Design review of a minibinder against a YceI-like protein from Flavobacteriia

The target is a lipid/polyisoprenoid-binding YceI-like domain-containing protein, or possibly one domain of it: MLQLFNSVKGFMLLLFLVTTSLSFAQKTFQLDAKPQLKISGTSSLHDWDMVSEIATGKLDATFEGNKITAIKSLVVEMPAESIKSGKNGMDKNAYKALKTNQFKTVKFDLKSASKNADGTWNFTGTFAIAGVTKSVTLKIKETAVSGQSVFEGTYAFKLTDYDITPPTALMGTVKTGNDVKISFTVKFK

The starting design is a 63-residue minibinder: PSELMKEAFSINPPEDFPGLVVLIPKRINSGELSEEEQQELIELLGEVIKFVPYWEKYIKPNQ

In silico complex, binder last:
Amino acid sequence: MLQLFNSVKGFMLLLFLVTTSLSFAQKTFQLDAKPQLKISGTSSLHDWDMVSEIATGKLDATFEGNKITAIKSLVVEMPAESIKSGKNGMDKNAYKALKTNQFKTVKFDLKSASKNADGTWNFTGTFAIAGVTKSVTLKIKETAVSGQSVFEGTYAFKLTDYDITPPTALMGTVKTGNDVKISFTVKFK
Amino acid sequence: PSELMKEAFSINPPEDFPGLVVLIPKRINSGELSEEEQQELIELLGEVIKFVPYWEKYIKPNQ
């Protein structure tokens, strides 16, 4: 009787240790250095892009092995003046349009996430840009690279939906298109 | 270079300047500018043309 109970307890403890290390884990991650954030758009003269590699963020998720099974929270925040085009005049026009003297960051705050049958995610959350907050749903590709979770996706929007006036240049000769797209690759830990 | 030409370099690479040869006259003739503003854009057009070497073949009559 006592030996049998001790053997069952030992076996159950061994199975518990194996299953807890390999099955499901709740983990908190920080956004890794050098995210890839690209904003692209059009103008009356040329298409343009601007890039940032500076953001902070936190991911709180449930894993099975190296795959995320549920997301409890996700926040990503980028300094608005971290976006660069390689042209100082373009950068200055962008910062004025974004009102960066008043609104220092662009923020995404996840409210809910659902995993699709094809392994992608629908992230429903809020974007705060230039002092305006909008609810959005994004389709997100997830991969695991060297034990890091990598999220890729895009967000297309109109500048005027965020009360951003499309900038102009050369006394109104060049006009920025109202449609822009954010393309991102972010890694956690 | 004029202030507008400095702005043109600060926002565009020179390979995009042929597009300005089309856009600047449209802006001058928009009816939205003062005579002084029109003159500033005329000066800009003259400066931009110097960076668009193939425009001479496009704009000038064939010889």

The site consists mainly of target loops, at Ser44 to His46, Lys87, and Ala169 to Lys175, along with a helical stretch around Gly89. Three binder helices meet it, converging on the target's hydrophobic Leu170 and Met171. All structures and outcomes here are computed, and none has been measured. Mutations are always in the binder, and each variant is built from and compared with the working design, meaning the best so far.

1. Leucine 41 to phenylalanine changes a helix 3 residue that rests against the target's Met171. Predicted binding strength is far lower than for the working design. The variant has no reliable bound position, possibly because the rigid ring does not fit where leucine does. Leu41 stays.

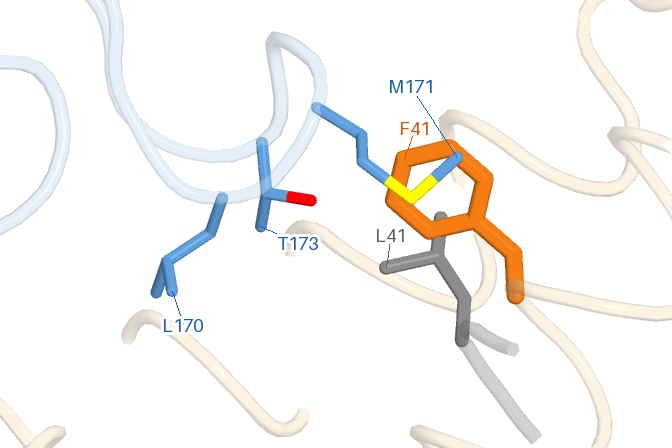
Leucine 41 (gray) to phenylalanine (orange), overlaid on the earlier pose, with target Leu170, Met171 and Thr173 (blue). Throughout, dashed lines are the polar contacts of just the one model drawn; the text follows the consensus of the predictions, so the two can differ.

2. Glutamate 7 to threonine replaces a helix 1 residue that lies against the target's Leu170 and hydrogen bonds to its backbone. Modelled binding holds about steady. Thr7 loses the bond but still touches Leu170, as the binder's Leu4 now does too, which suggests that packing can make up for the loss. The mutation is not carried forward.

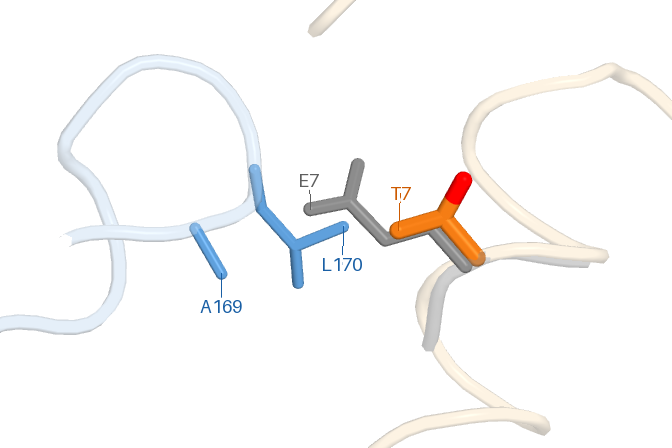
Glutamate 7 to threonine, beside target Ala169 and Leu170.

3. Glutamate 7 to leucine comes with proline 13 to tryptophan. Glu7 bonds to the target's Leu170, while Pro13, in a loop, grazes its Lys87. The variant is expected to bind much more weakly and is dropped. Leu7 still meets Leu170, but Trp13 finds no lasting partner, and binder residues 10 to 12 lose contacts with target Gly89 and Leu45. Removing proline may unsettle that segment, though neither mutation is isolated.

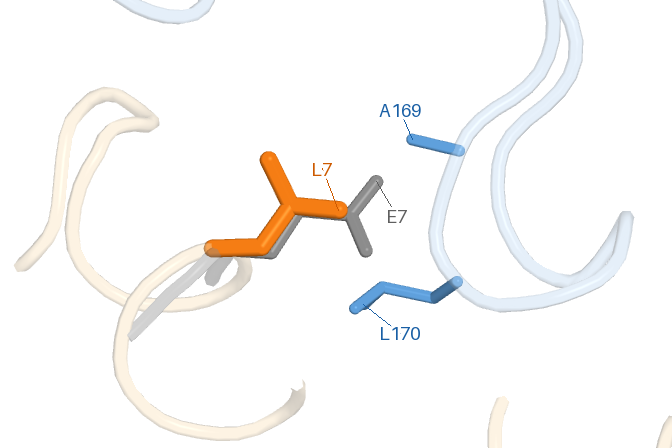
Glutamate 7 to leucine, beside target Ala169 and Leu170.

4. Glutamate 7 to aspartate and glutamate 37 to threonine shorten side chains touching the target's Leu170 and Met171, respectively. With both made, predicted affinity slips, and neither is kept. Asp7 hardly reaches Leu170. Thr37, in helix 3, still meets Met171, but the binder's Leu41 no longer does. Shorter side chains may enclose this target loop less well.

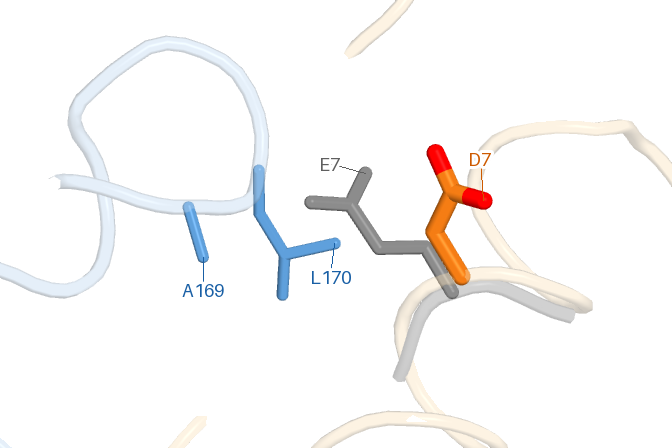
Glutamate 7 to aspartate, beside target Ala169 and Leu170.

5. Leucine 20 to histidine alters a helix 2 residue that bridges the target's Leu45 and Leu170. Computed binding strength falls far below that of the working design, and no convincing complex emerges. A polar ring is probably a poor fit between two hydrophobic side chains. Leu20 stays.

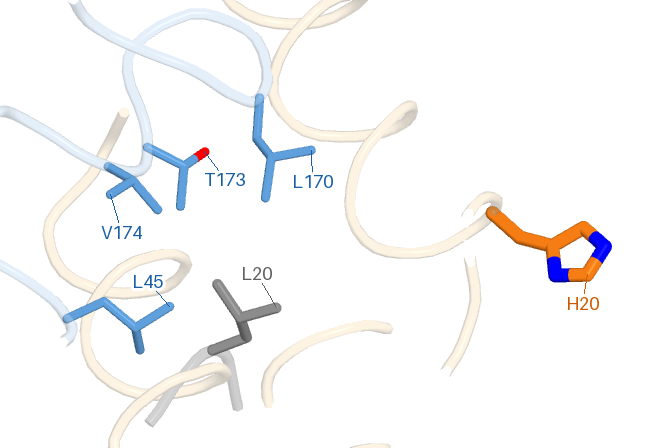
Leucine 20 to histidine, overlaid on the earlier pose, with target Leu45, Leu170, Thr173 and Val174.

6. Isoleucine 11 to methionine, in helix 1, is paired with glutamate 37 to phenylalanine. The old residues touch the target's Gly89 and Met171, respectively. Modelled binding deteriorates sharply, and the pair is discarded. The binder cannot be placed reliably, so contacts cannot show whether the lost branching, the added bulk or both are responsible.

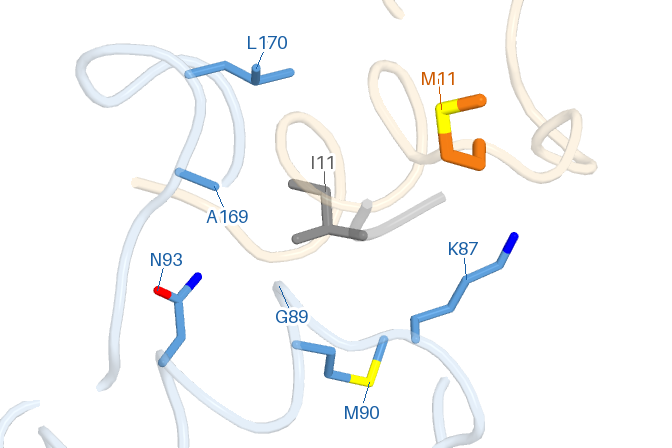
Isoleucine 11 to methionine, overlaid on the earlier pose, with target Gly89, Met90 and Leu170.

7. Leucine 23 to asparagine changes a helix 2 residue lying against the target's Ser44 and Leu45. The variant is predicted to bind much more weakly, with no dependable docking arrangement. A small polar amide presumably cannot replace leucine's hydrophobic cover of Leu45. Leu23 stays.

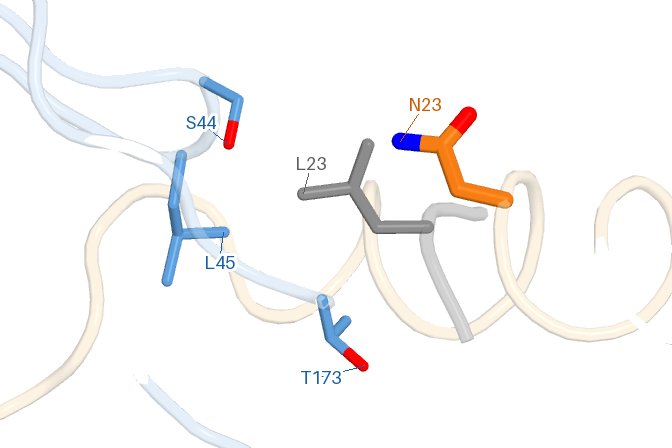
Leucine 23 to asparagine, overlaid on the earlier pose, with target Ser44, Leu45 and Thr173.

8. Leucine 23 to phenylalanine and leucine 33 to phenylalanine enlarge that same Ser44 and Leu45 partner and a loop residue that brushes the target's Met171. Predicted affinity drops steeply, and both are rejected. Both rings reach target Thr173, Phe23 adds Val174, and the binder's Glu32 forms a salt bridge with target Lys175. However, binder Asn12 and Asp16 lose their packing around target Leu45 and His46. Gains on one target loop seem to come at the expense of another.

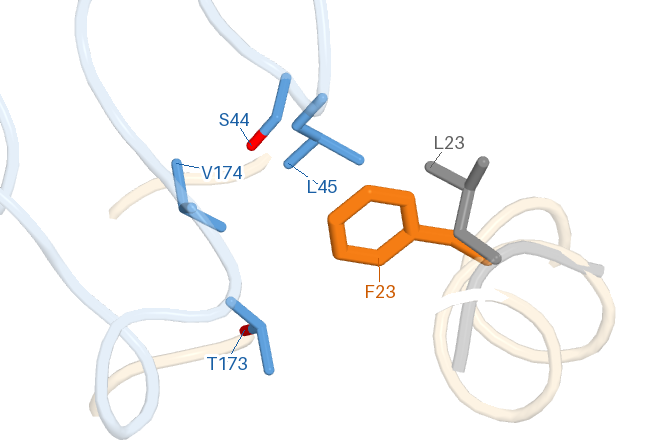
Leucine 23 to phenylalanine, with the old binder overlaid on the new pose, near target Ser44, Leu45, Thr173 and Val174.

9. Isoleucine 24 to leucine accompanies glutamate 37 to glutamine. Ile24, in helix 2, only skims the target's Thr173, and Glu37 touches its Met171. Predicted binding strength is higher, and this becomes the working design. Leu24 settles against Thr173, Gln37 keeps Met171, and the binder's Leu4 gains target Leu170. Leucine's shape may fit better, or a neutral amide may suit methionine better than a charge, but the effects cannot be separated.

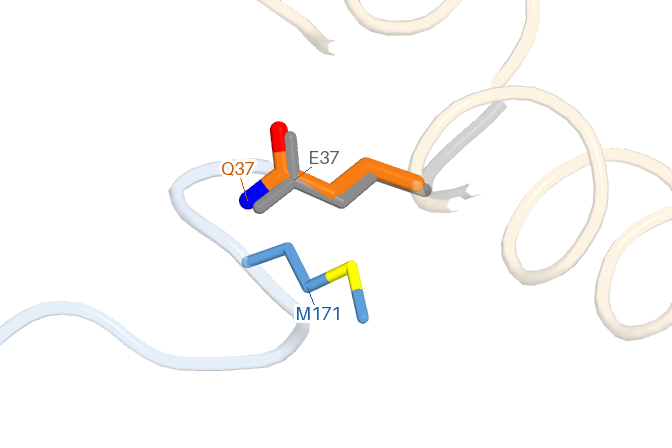
Glutamate 37 to glutamine, beside target Met171.

10. Leucine 24 to tryptophan and leucine 41 to aspartate replace the residues against the target's Thr173 and Met171, respectively. Computed binding deteriorates greatly, with no credible bound arrangement, and both leucines stay. Tryptophan may crowd the target loop, and aspartate would put a charge against a hydrophobic side chain. Either could account for the loss.

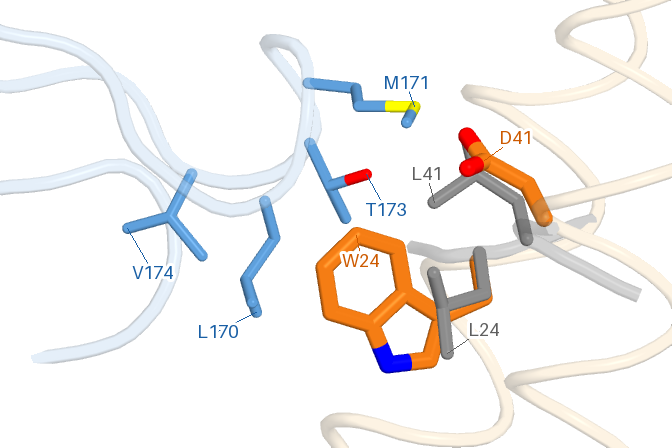
Leucine 24 to tryptophan and leucine 41 to aspartate, overlaid on the earlier pose, with target Leu170, Met171, Thr173 and Val174.

11. Isoleucine 11 to glutamine is combined with glutamate 40 to lysine. Ile11 sits on the target's Gly89, and Glu40, in helix 3, on its Met171. The variant is expected to bind more weakly than the working design and is set aside. Both new residues keep those partners, so the contacts do not explain the decline.

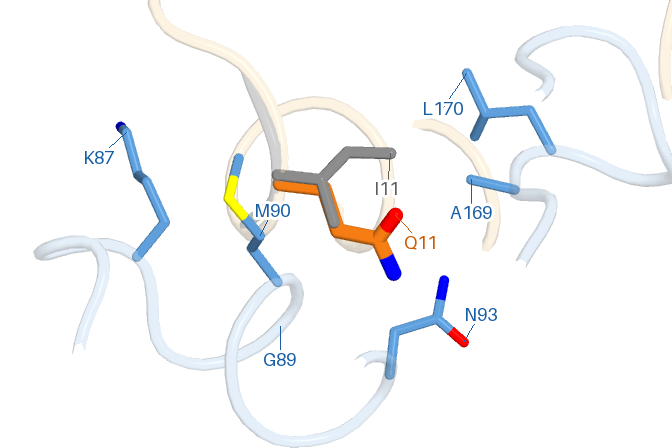
Isoleucine 11 to glutamine, near target Gly89, Met90 and Leu170.

12. Glutamate 7 to arginine reverses the charge of the residue bonded to the target's Leu170 backbone. Modelled affinity slips, so Glu7 stays. Arg7 touches Leu170 without the hydrogen bond. Since threonine loses the same bond at no evident cost, arginine's length or positive charge is the likelier cause.

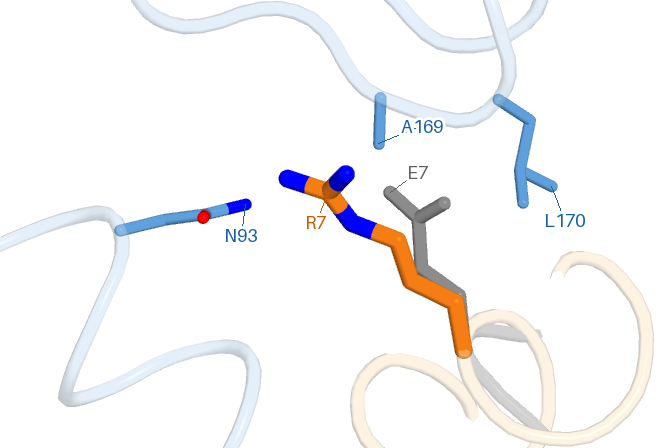
Glutamate 7 to arginine, near target Asn93, Ala169 and Leu170.

13. Phenylalanine 9 to tyrosine joins isoleucine 11 to glutamine, both in helix 1. Phe9 lightly touches the target's Lys87, and Ile11 covers its Gly89. Predicted binding strength is far lower, the complex is poorly defined, and neither is kept. Gln11 also appears in variant 11, with a milder loss, so tyrosine may add to the damage, though it is not tested alone.

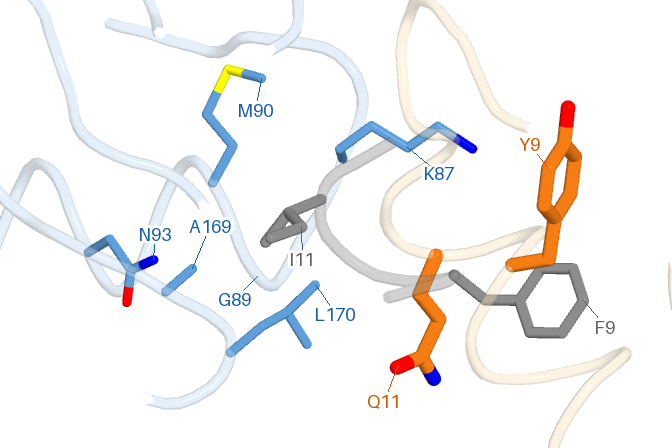
Isoleucine 11 to glutamine and phenylalanine 9 to tyrosine, overlaid on the earlier pose, with target Lys87, Gly89 and Leu170.

14. Leucine 4 to glutamine and leucine 23 to glutamine affect separate patches. Leu4, in helix 1, touches the target's Leu170 and Met171, and Leu23 its Ser44 and Leu45. Modelled binding deteriorates severely, and the variant is dropped. No trustworthy placement is found, probably because polar amides replace hydrophobic contacts, as with asparagine at position 23.

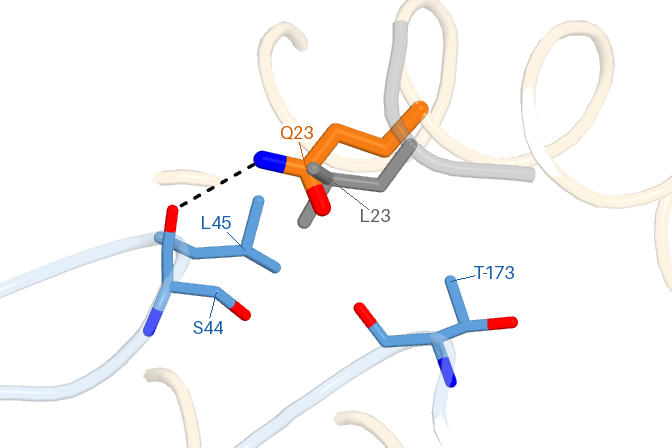
Leucine 23 to glutamine, near target Ser44, Leu45 and Thr173.

15. Isoleucine 11 to lysine changes only the residue over the target's Gly89. Much weaker binding is predicted, with no settled position on the target, and Ile11 stays. Glycine leaves the target backbone exposed, and a branched hydrophobic side chain probably covers it better than a flexible, charged one.

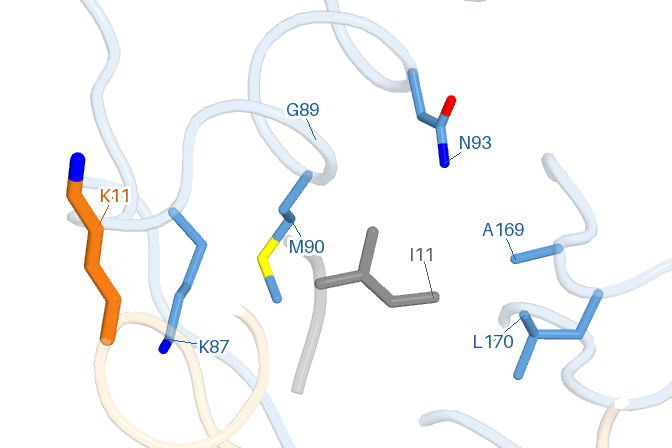
Isoleucine 11 to lysine, overlaid on the earlier pose, with target Lys87, Gly89 and Leu170.

16. Serine 10 to leucine comes with glycine 19 to histidine. Ser10, in helix 1, shares a backbone hydrogen bond with the target's Gly89, and Gly19, in helix 2, just reaches its Leu45. Computed affinity falls a long way, and the pair is rejected. The bond survives and His19 now leans on Leu45, so the contacts leave this loss unexplained.

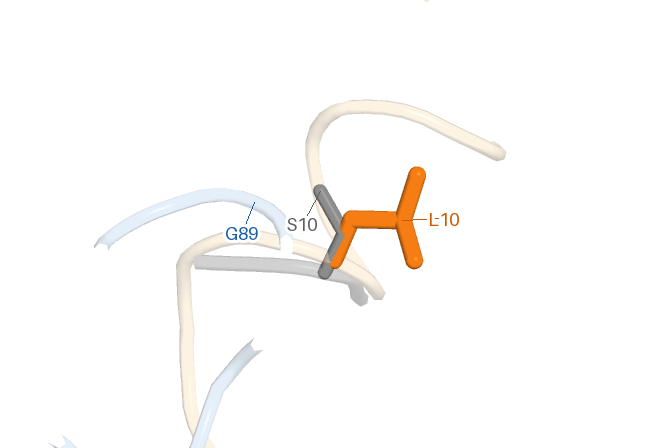
Serine 10 to leucine, beside target Gly89.

17. Asparagine 12 to leucine replaces a loop residue that touches the target's Leu45 and hydrogen bonds to its His46. Predicted binding strength is higher, and the mutation joins the working design. Leu12 keeps Leu45, the backbones of binder Leu12 and Phe9 bond to target Lys87, and binder Asp16 takes over the bond to His46. Leucine probably suits Leu45 better and may help seat the loop.

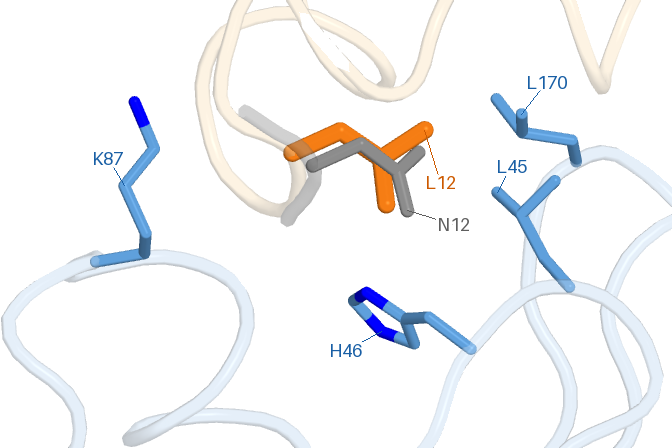
Asparagine 12 to leucine, near target Leu45, His46, Lys87 and Leu170.

18. Proline 13 to glutamate is paired with aspartate 16 to leucine. Pro13 grazes the target's Lys87, while Asp16, in helix 2, touches and hydrogen bonds to its His46. Modelled binding improves, and both are carried forward. Glu13 lies along Lys87, and Leu16 rests on His46 without the bond. Opposite charges may help, although no salt bridge appears, as may hydrophobic cover of the histidine ring. Neither mutation can take the credit alone.

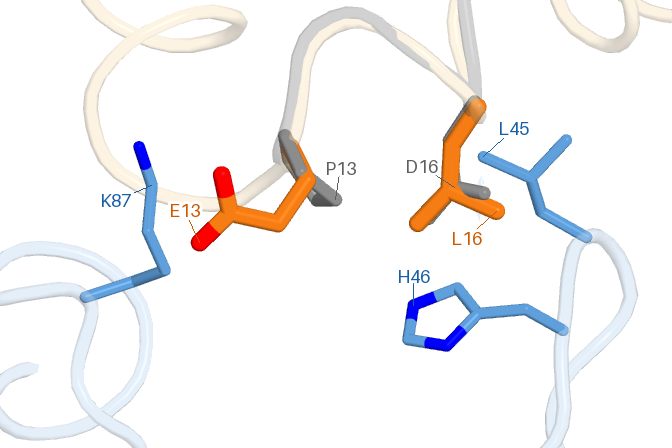
Aspartate 16 to leucine and proline 13 to glutamate, near target Leu45, His46 and Lys87.

The best design overall is variant 18, which carries Leu12, Glu13, Leu16, Leu24 and Gln37. Its interface is modelled with confidence, and its predicted binding is far better than that of the starting design.

Final sequence: PSELMKEAFSILEPELFPGLVVLLPKRINSGELSEEQQQELIELLGEVIKFVPYWEKYIKPNQ

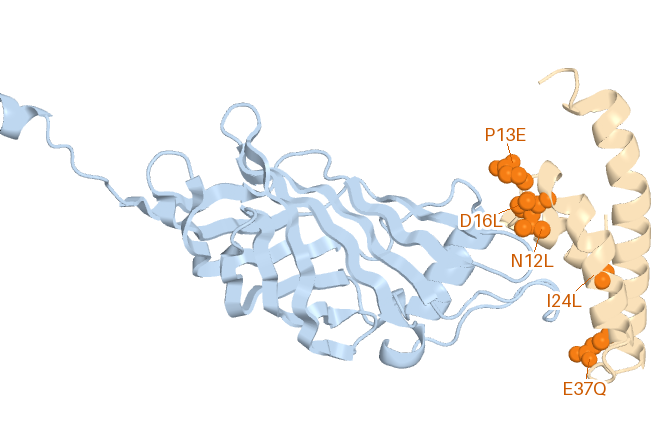
The final complex, with the target in pale blue, the binder in pale orange and side chains that differ from the start as orange spheres.

The predictions favor a largely aliphatic surface around the target's Leu170 and Met171. Binder Leu4, Ala8, Ile11, Leu20 and Leu44 surround Leu170, while Leu4, Gln37, Glu40 and Leu41 meet Met171. Binder Glu7 and Arg27 hydrogen bond to that loop's backbone, though threonine serves about as well at position 7, and Leu24 adds contact with target Thr173.

Across the rest of the site, they favor isoleucine at binder position 11 over target Gly89, next to the backbone bond from Ser10, and leucines at 12 and 23 against target Leu45. Glutamate at 13 and leucine at 16 are favored as a pair, facing target Lys87 and His46.

The clearest things to avoid, on these predictions, are polar or charged residues at binder positions 11, 20 and 23, phenylalanine at 41 and arginine at 7. Every variant that introduces an aromatic residue also fares much worse, although most carry a second mutation. Extra contacts alone do not ensure better predicted binding, and the modelled site seems to prefer moderately sized hydrophobic side chains that keep all of its loops engaged at once.